Target, a MarR family transcriptional regulator from Actinomycetaceae: MGDVRWLSPDEQVAWRAYIRGVAVVLETLNQDMETVNGISLHEYEVLSYLSESADWTLRMSTLADLLVHSRSRLTHTVRRLESQGYVRRIPCEDDRRGVNCVLTDVGYGKLVEAAPSHVEAVRRCLIDKLGSDNMLELGRLCSLVSDG

Starting binder, a 77-residue minibinder: MTKEEIIKEAAKEFIRKFLKFGIFKKYKDPEEYSKFMKIALYFHIDRYAYKHGYKGDFEELAKEFVKEFAKQYKEVQ

The predicted pose of the binder on its target:
């Protein structure tokens, strides 16, 4: 075991706290979104990314990358949104095997209606508990990992 | 982009991209329409400012954006 760079005791404590804290936050936000708005957190995130894109359209591969999801997990989420009329899937004109996901007017309306309660949940379960300064520092630290 | 460019371009984009679609015809009651519109405008400028790296006061930006939207909206009526 001499080749393994094991975590120090303090690193182990911090690592477990980080993993647990993130899991609790995400599950809390998902349960709140489902209870208040009738969609999952992942469904909300798909609608959100589409609304920010040109012509409310993104390739499924691009969406998977943005959400940091496997393609199969994203497909499941998009299928549920499509069944509710919030998105549509259409073939890419420039890639016969590519699929675009398109936000509908009804989907945009759902996103806008859901956003206020979601922001309140984010404040309640994370930002208010940390305080603004700690939230900003957490963001800085997370950027070291995601940008690298 | 400058603050003024962000405000003007965000209003132009909102009118072009979102306002002319049928979702706004859904809200026939003036109170429901006004509530939905306020949320939609704040949601849009929040995301637009983030996308373009705006670092200034958000509430100030949002209030100025709403005024610019109203100005441009009158021009397309």
């Amino acid at each position: 075991m001499g080749d393994v760079r094991w975590l120090s005791p303090d690193e182990q404590v911090a690592w477990r706290a980080y993993i647990r804290g993130v899991a609790v936050v995400l599950e809390t936000l998902n349960q709140d979104m489902e209870t208040v708005n009738g969609i999952s957190l992942h469904e909300y995130e798909v609608l959100s990314y589409l609304s920010e894109s040109a012509d409310w359209t993104l390739r499924m591969s691009t969406l998977a990358d943005l959400l940091v999801h496997s393609r199969s997990r994203l497909t499941h989420t998009v299928r549920r949104l499509e069944s509710q009329g919030y998105v549509r899937r259409i073939p890419c004109e420039d890639d016969r095997r590519g699929v675009n996901c398109v936000l509908t007017d009804v989907g945009y309306g759902k996103l806008v209606e859901a956003a206020p309660s979601h922001v309140e949940a984010v404040r309640r379960c994370l930002i208010d508990k940390l305080g603004s300064d700690n939230m900003l520092e957490l963001g800085r630290l997370c950027s070291l990992v995601s940008d690298g | 982009m400058t603050k003024e460019e962000i405000i003007k371009e965000a209003a132009k984009e909102f009118i072009r991209k979102f306002l002319k679609f049928g979702i706004f015809k859904k809200y026939k009651d003036p109170e429901e329409y006004s509530k939905f519109m306020k949320i939609a405008l704040y949601f849009h400028i929040d995301r637009y400012a983030y996308k373009h790296g705006y670092k200034g006061d958000f509430e100030e930006l949002a209030k100025e954006f709403v005024k610019e939207f109203a100005k441009q909206y009158k021009e397309v009526q």

The site comprised two helical stretches of the target, S48–E52 and D105–P116, and the loop S53–W56. The binder faced it with two helices and their connecting loop. All structures were modeled, and every binding effect is a prediction drawn from them. Each round mutated the best design so far, called the template. Mutated positions are the binder's, and their contact partners are the target's.

## Round 1

F18M, F36R and R47W replaced residues that touched W56/Y108, G109/V112/E113 and E52, respectively. The models suggested that these mutations may render the binder far less potent than the template. No reliable pose emerged. Putting charge against nonpolar V112 and removing the E52 salt bridge were both possible causes.

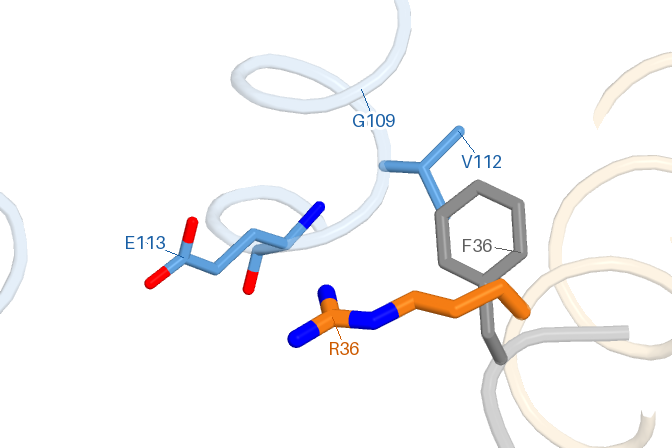
F36R beside target G109, V112 and E113, with the old side chain gray, the new one orange and target residues blue. The close-ups each come from a single predicted structure, whose polar contacts are dashed; the description keeps to bonds found in a majority of the models.

## Round 2

F14Y altered a residue that grazed Y108, F43A one resting on L111/A115, and R47E the salt-bridge partner of E52. The variant showed much poorer predicted binding and could not be placed confidently. Alanine probably left a hydrophobic patch uncovered, while glutamate may have repelled E52.

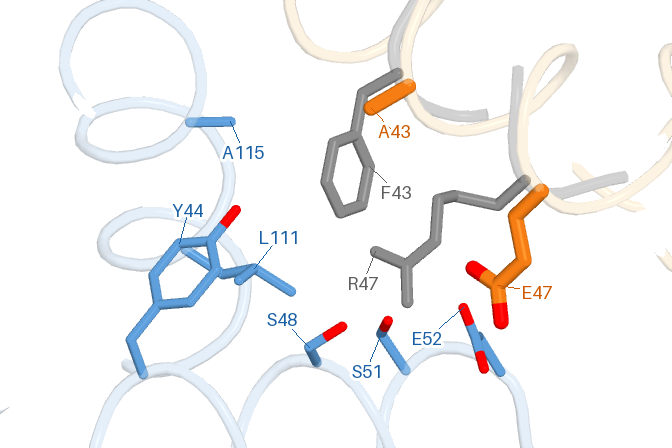
R47E and F43A, overlaid on the template's pose, near target S48, E52, L111 and A115.

## Round 3

I39S and A40M changed neighbors that both touched V112, with I39 also reaching P116. Against the template, the pair likely lost on predicted binding. M40 lay against Y108, but S39 only brushed V112, suggesting that a small polar side chain covered this nonpolar surface poorly.

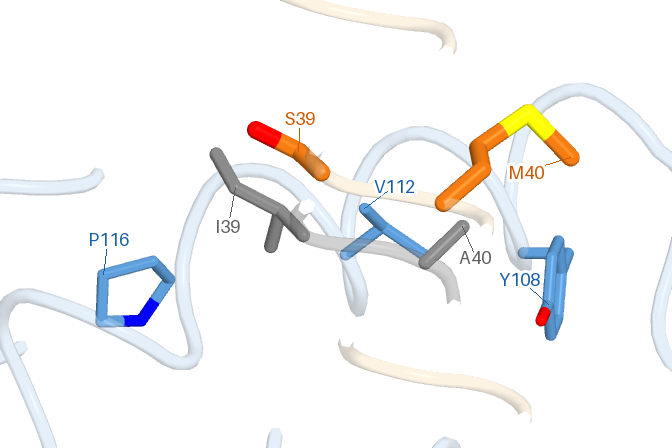
A40M and I39S with target Y108, V112 and P116.

## Round 4

F24H replaced a ring lying on Y108, and I39P the side chain covering V112/P116. Against the target, this form was predicted to perform worse than the template. The pose shifted, H24 found no stable partner and P39 scarcely reached V112. Proline may also have distorted the binder's second helix.

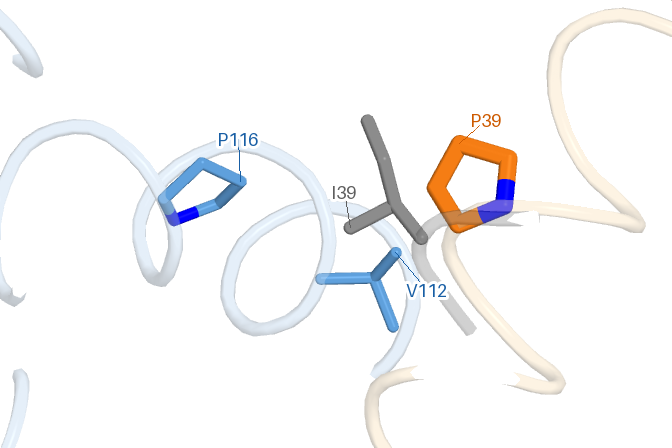
I39P with target V112 and P116.

## Round 5

I39E and R47K altered the V112/P116 contact and the salt bridge to E52. In the models, they rendered the binder less potent than the template. K47 kept the bridge and added a hydrogen bond to S48, whereas E39 hardly met V112. Lost hydrophobic packing at 39 was therefore the likelier cause.

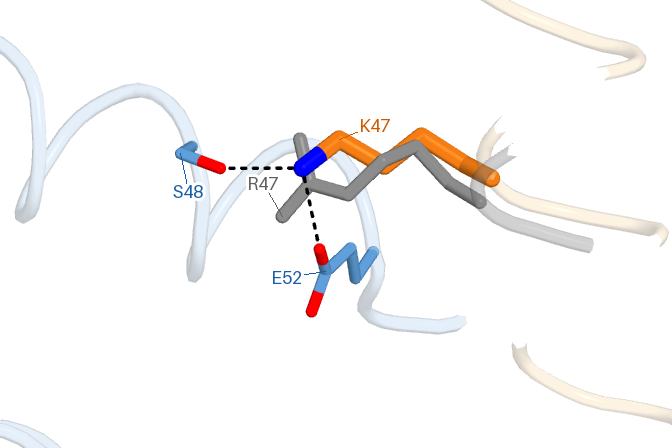
R47K with target S48 and E52.

## Round 6

K8E changed a residue with no lasting target contact, and F43L the ring on L111/A115. The variant showed better predicted binding and became the template. E8 stayed clear of the target, while L43 touched V112 as well as L111 and A115. Binder K17 gained a hydrogen bond to the S51 backbone. Branched leucine may have fitted this aliphatic patch better, although its effect was not isolated.

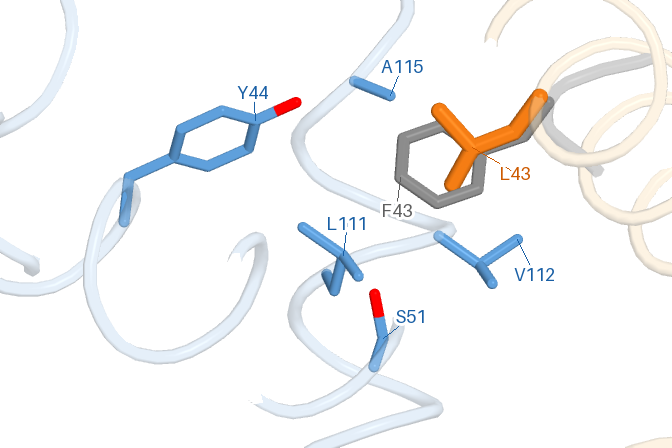
F43L with target L111, V112 and A115.

## Round 7

I39L and A40F replaced residues seated on V112/P116 and on V112, respectively. Against the template, the pair likely lost heavily on predicted binding, and no dependable pose was found. Both side chains remained hydrophobic, so shape was the probable difficulty, perhaps a ring crowding the space that alanine had occupied.

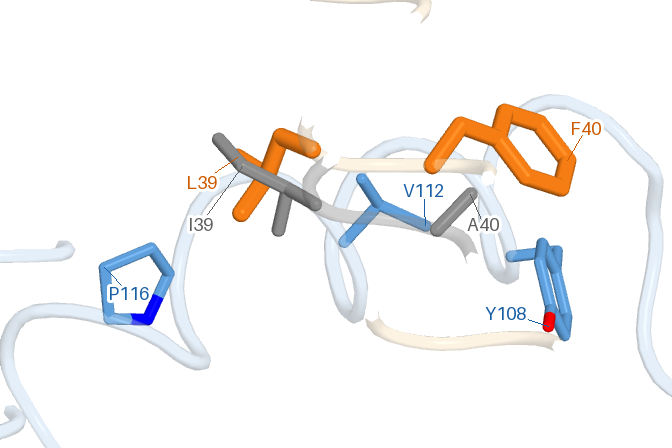
I39L and A40F with target Y108, V112 and P116.

## Round 8

F21M replaced a ring touching W56, D105 and Y108, and A40V enlarged a contact with V112. This form was predicted to perform far worse than the template. V40 still met V112, but M21 retained only W56, and binder K17 lost its hydrogen bonds to the S51 and S53 backbone. The ring may have helped hold that region in place.

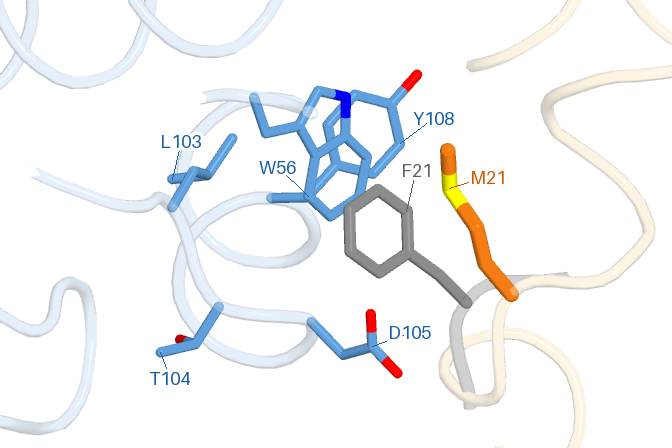
F21M with target W56, D105 and Y108.

## Round 9

F21M, again replacing the ring on W56/D105/Y108, was combined with F36N at the G109/V112/E113 contact. Modeling indicated that they may render the binder much less potent than the template. M21 kept W56 and D105 but missed Y108, and N36 only grazed V112 and E113. Neither seemed to match the broad face of phenylalanine.

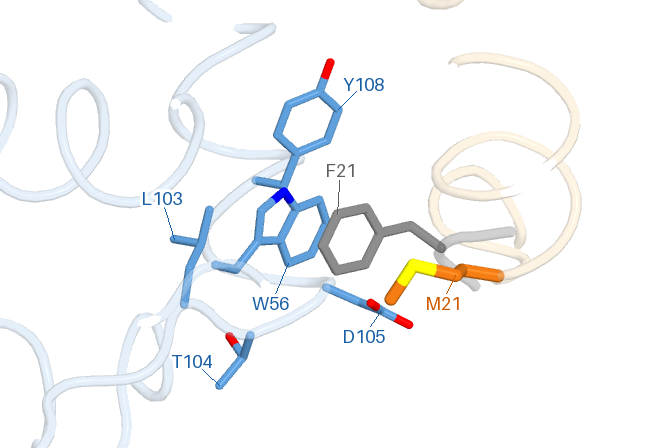
F21M with target W56, D105 and Y108.

## Round 10

F21S, G22E and L43F changed the W56/D105/Y108 contact, a glycine whose backbone hydrogen-bonded to D105, and the leucine on L111/V112/A115. The variant showed poorer predicted binding. S21 hydrogen-bonded to D105 but left the aromatic residues, E22 touched D105 without the backbone bond, and F43 missed V112. The new polar contact apparently did not offset these losses.

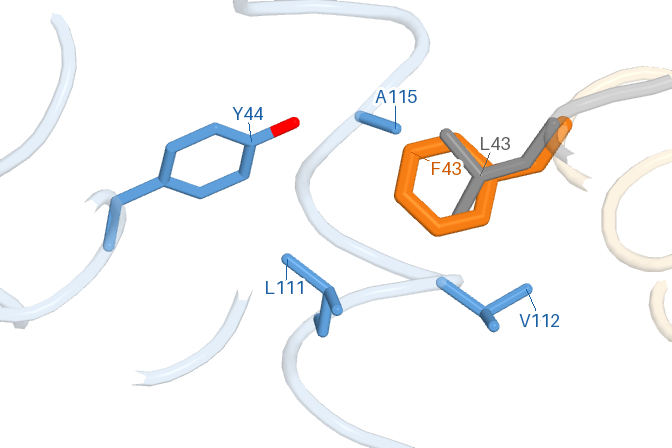
L43F with target L111, V112 and A115.

## Round 11

I23A, F36I and L43H replaced residues that brushed D105/Y108/G109, covered G109/V112/E113 and covered L111/V112/A115, respectively. Against the template, the combination likely lost on predicted binding. A23 settled on Y108, but I36 missed G109 and H43 kept only L111. Histidine was probably too polar for this patch.

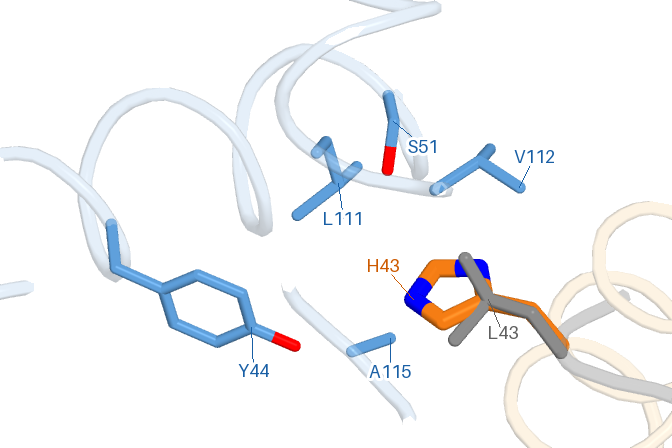
L43H with target L111, V112 and A115.

## Round 12

K17R, F18E and Y27W altered residues that hydrogen-bonded to the S51/S53 backbone, rested on S51/Y108 and hydrogen-bonded to E113, respectively. This form was predicted to perform far worse than the template, and its placement was unreliable. Burying glutamate beside Y108 may have been costly, but the mutations could not be separated.

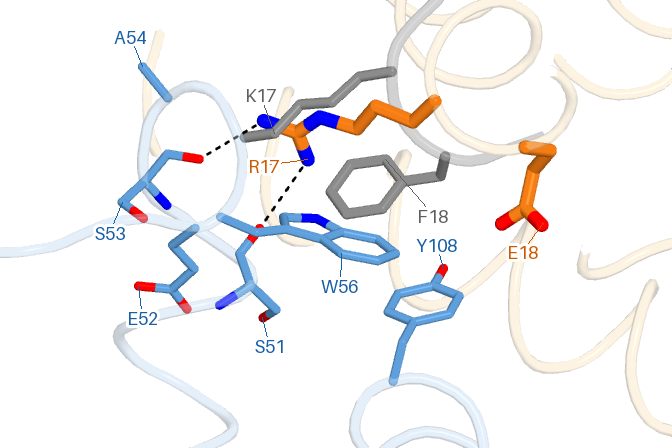
K17R and F18E with target S51, S53, W56 and Y108.

## Round 13

F18M replaced the ring on S51/Y108, Y42K a residue without steady contact, and R47Q an arginine that hydrogen-bonded to S51 and paired with E52. They were predicted to render the binder more potent, and the variant became the template. Neither M18 nor K42 engaged the target steadily. Q47 kept the S51 bond and still touched E52. Binder R16 gained a salt bridge to D55, while K17 lost its bonds to the target backbone. These contacts did not clearly explain the gain, but they suggested that neither the ring at 18 nor the charge at 47 was essential.

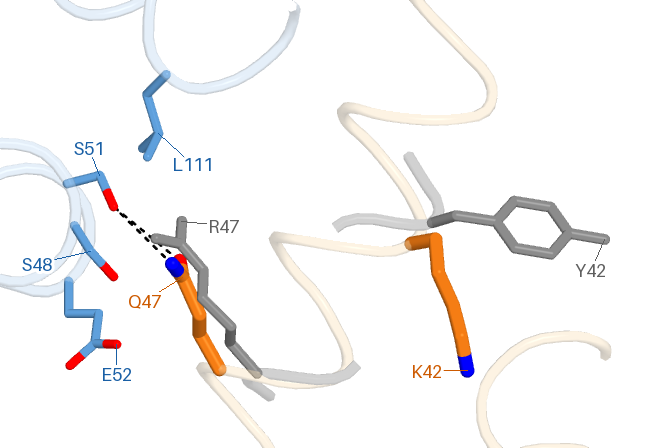
R47Q and Y42K with target S48, S51, E52 and L111.

## Round 14

K26R and S34K changed residues lacking stable contacts, and K51R a lysine hydrogen-bonded to the E52 backbone. The variant showed better predicted binding and became the template. R26 formed a salt bridge with D105 and R51 with E52, while K34 stayed uninvolved. Binder K17 regained its S51/S53 bonds. Arginine's longer reach and broad charged tip plausibly suited these acidic residues.

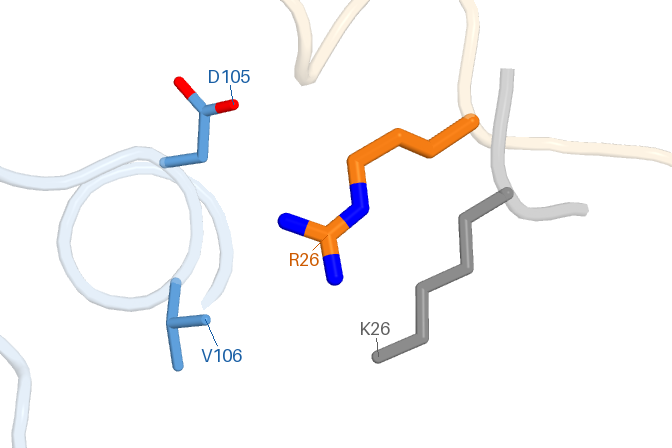
K26R with target D105 and V106.

## Round 15

E13M, K20E and F36L replaced residues that grazed E52, formed a salt bridge with D55 and lay on Y108/V112, respectively. Against the template, the set likely lost by a wide margin on predicted binding. M13 made only glancing contacts, E20 sat near like-charged D55, and L36 traded Y108 for E113. Repulsion and lost aromatic packing may both have contributed.

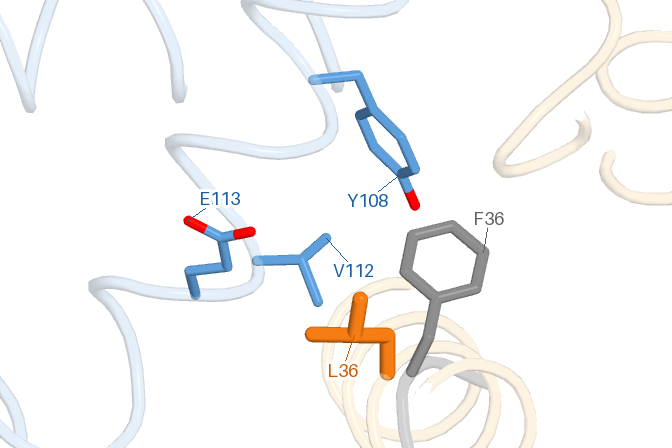
F36L with target Y108, V112 and E113.

## Round 16

K17Q replaced the lysine bonded to the S51/S53 backbone, and F21P the ring on D55/W56. This form was predicted to perform far worse than the template. Q17 hydrogen-bonded to W56 instead, P21 had no lasting contact, and the salt bridges from binder K20 and R51 disappeared. The binder had probably lost its hold on the target loop.

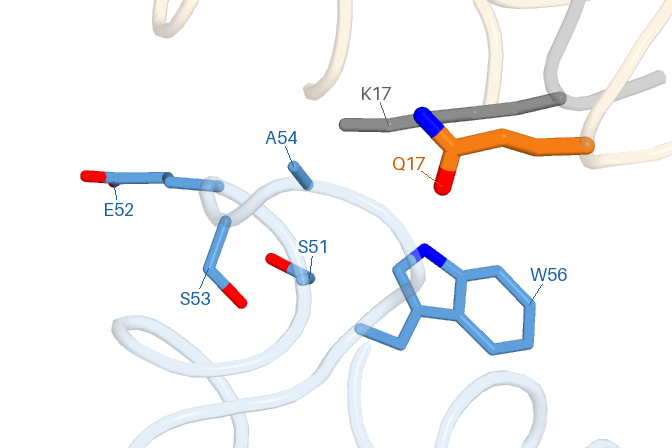
K17Q with target S51, S53, A54 and W56.

## Final design and site preferences

The best design came from round 14 and carried K8E, F18M, K26R, S34K, Y42K, F43L, R47Q and K51R. It was predicted to bind far better than the start, through a confidently modeled interface.

Final binder: MTKEEIIEEAAKEFIRKMLKFGIFKRYKDPEEYKKFMKIALKLHIDQYAYRHGYKGDFEELAKEFVKEFAKQYKEVQ

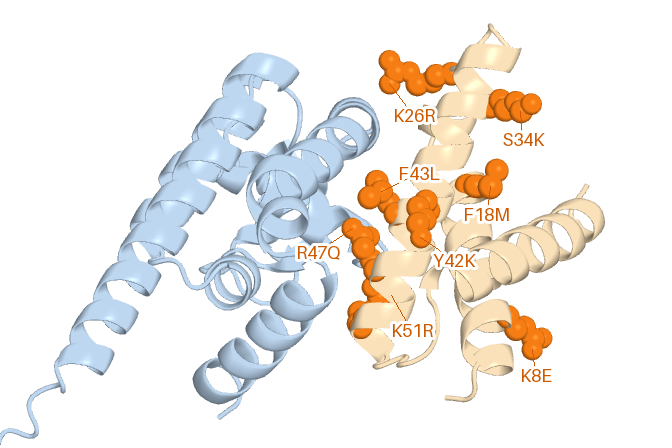
The final complex, with the target pale blue, the binder pale orange and side chains differing from the start as orange spheres.

Because mutations came in groups, preferences at single positions remained inferences. The predictions favored a hydrophobic center: binder F21, I23 and F24 around target W56, F36 and a small A40 against Y108, I39 on V112/P116, and L43 on V112/A115. At the rim, they favored positive side chains facing acids, with binder K20 at D55, R26 at D105 and R51 at E52. Binder K17 bonded to the target's S51/S53 backbone, and neutral Q47 sufficed beside S48 and E52.

The predictions disfavored variants that removed the rings at binder positions 21, 24 or 36, replaced K17 or I39, enlarged A40, put alanine or histidine at 43, or placed glutamate beside the target's acidic residues.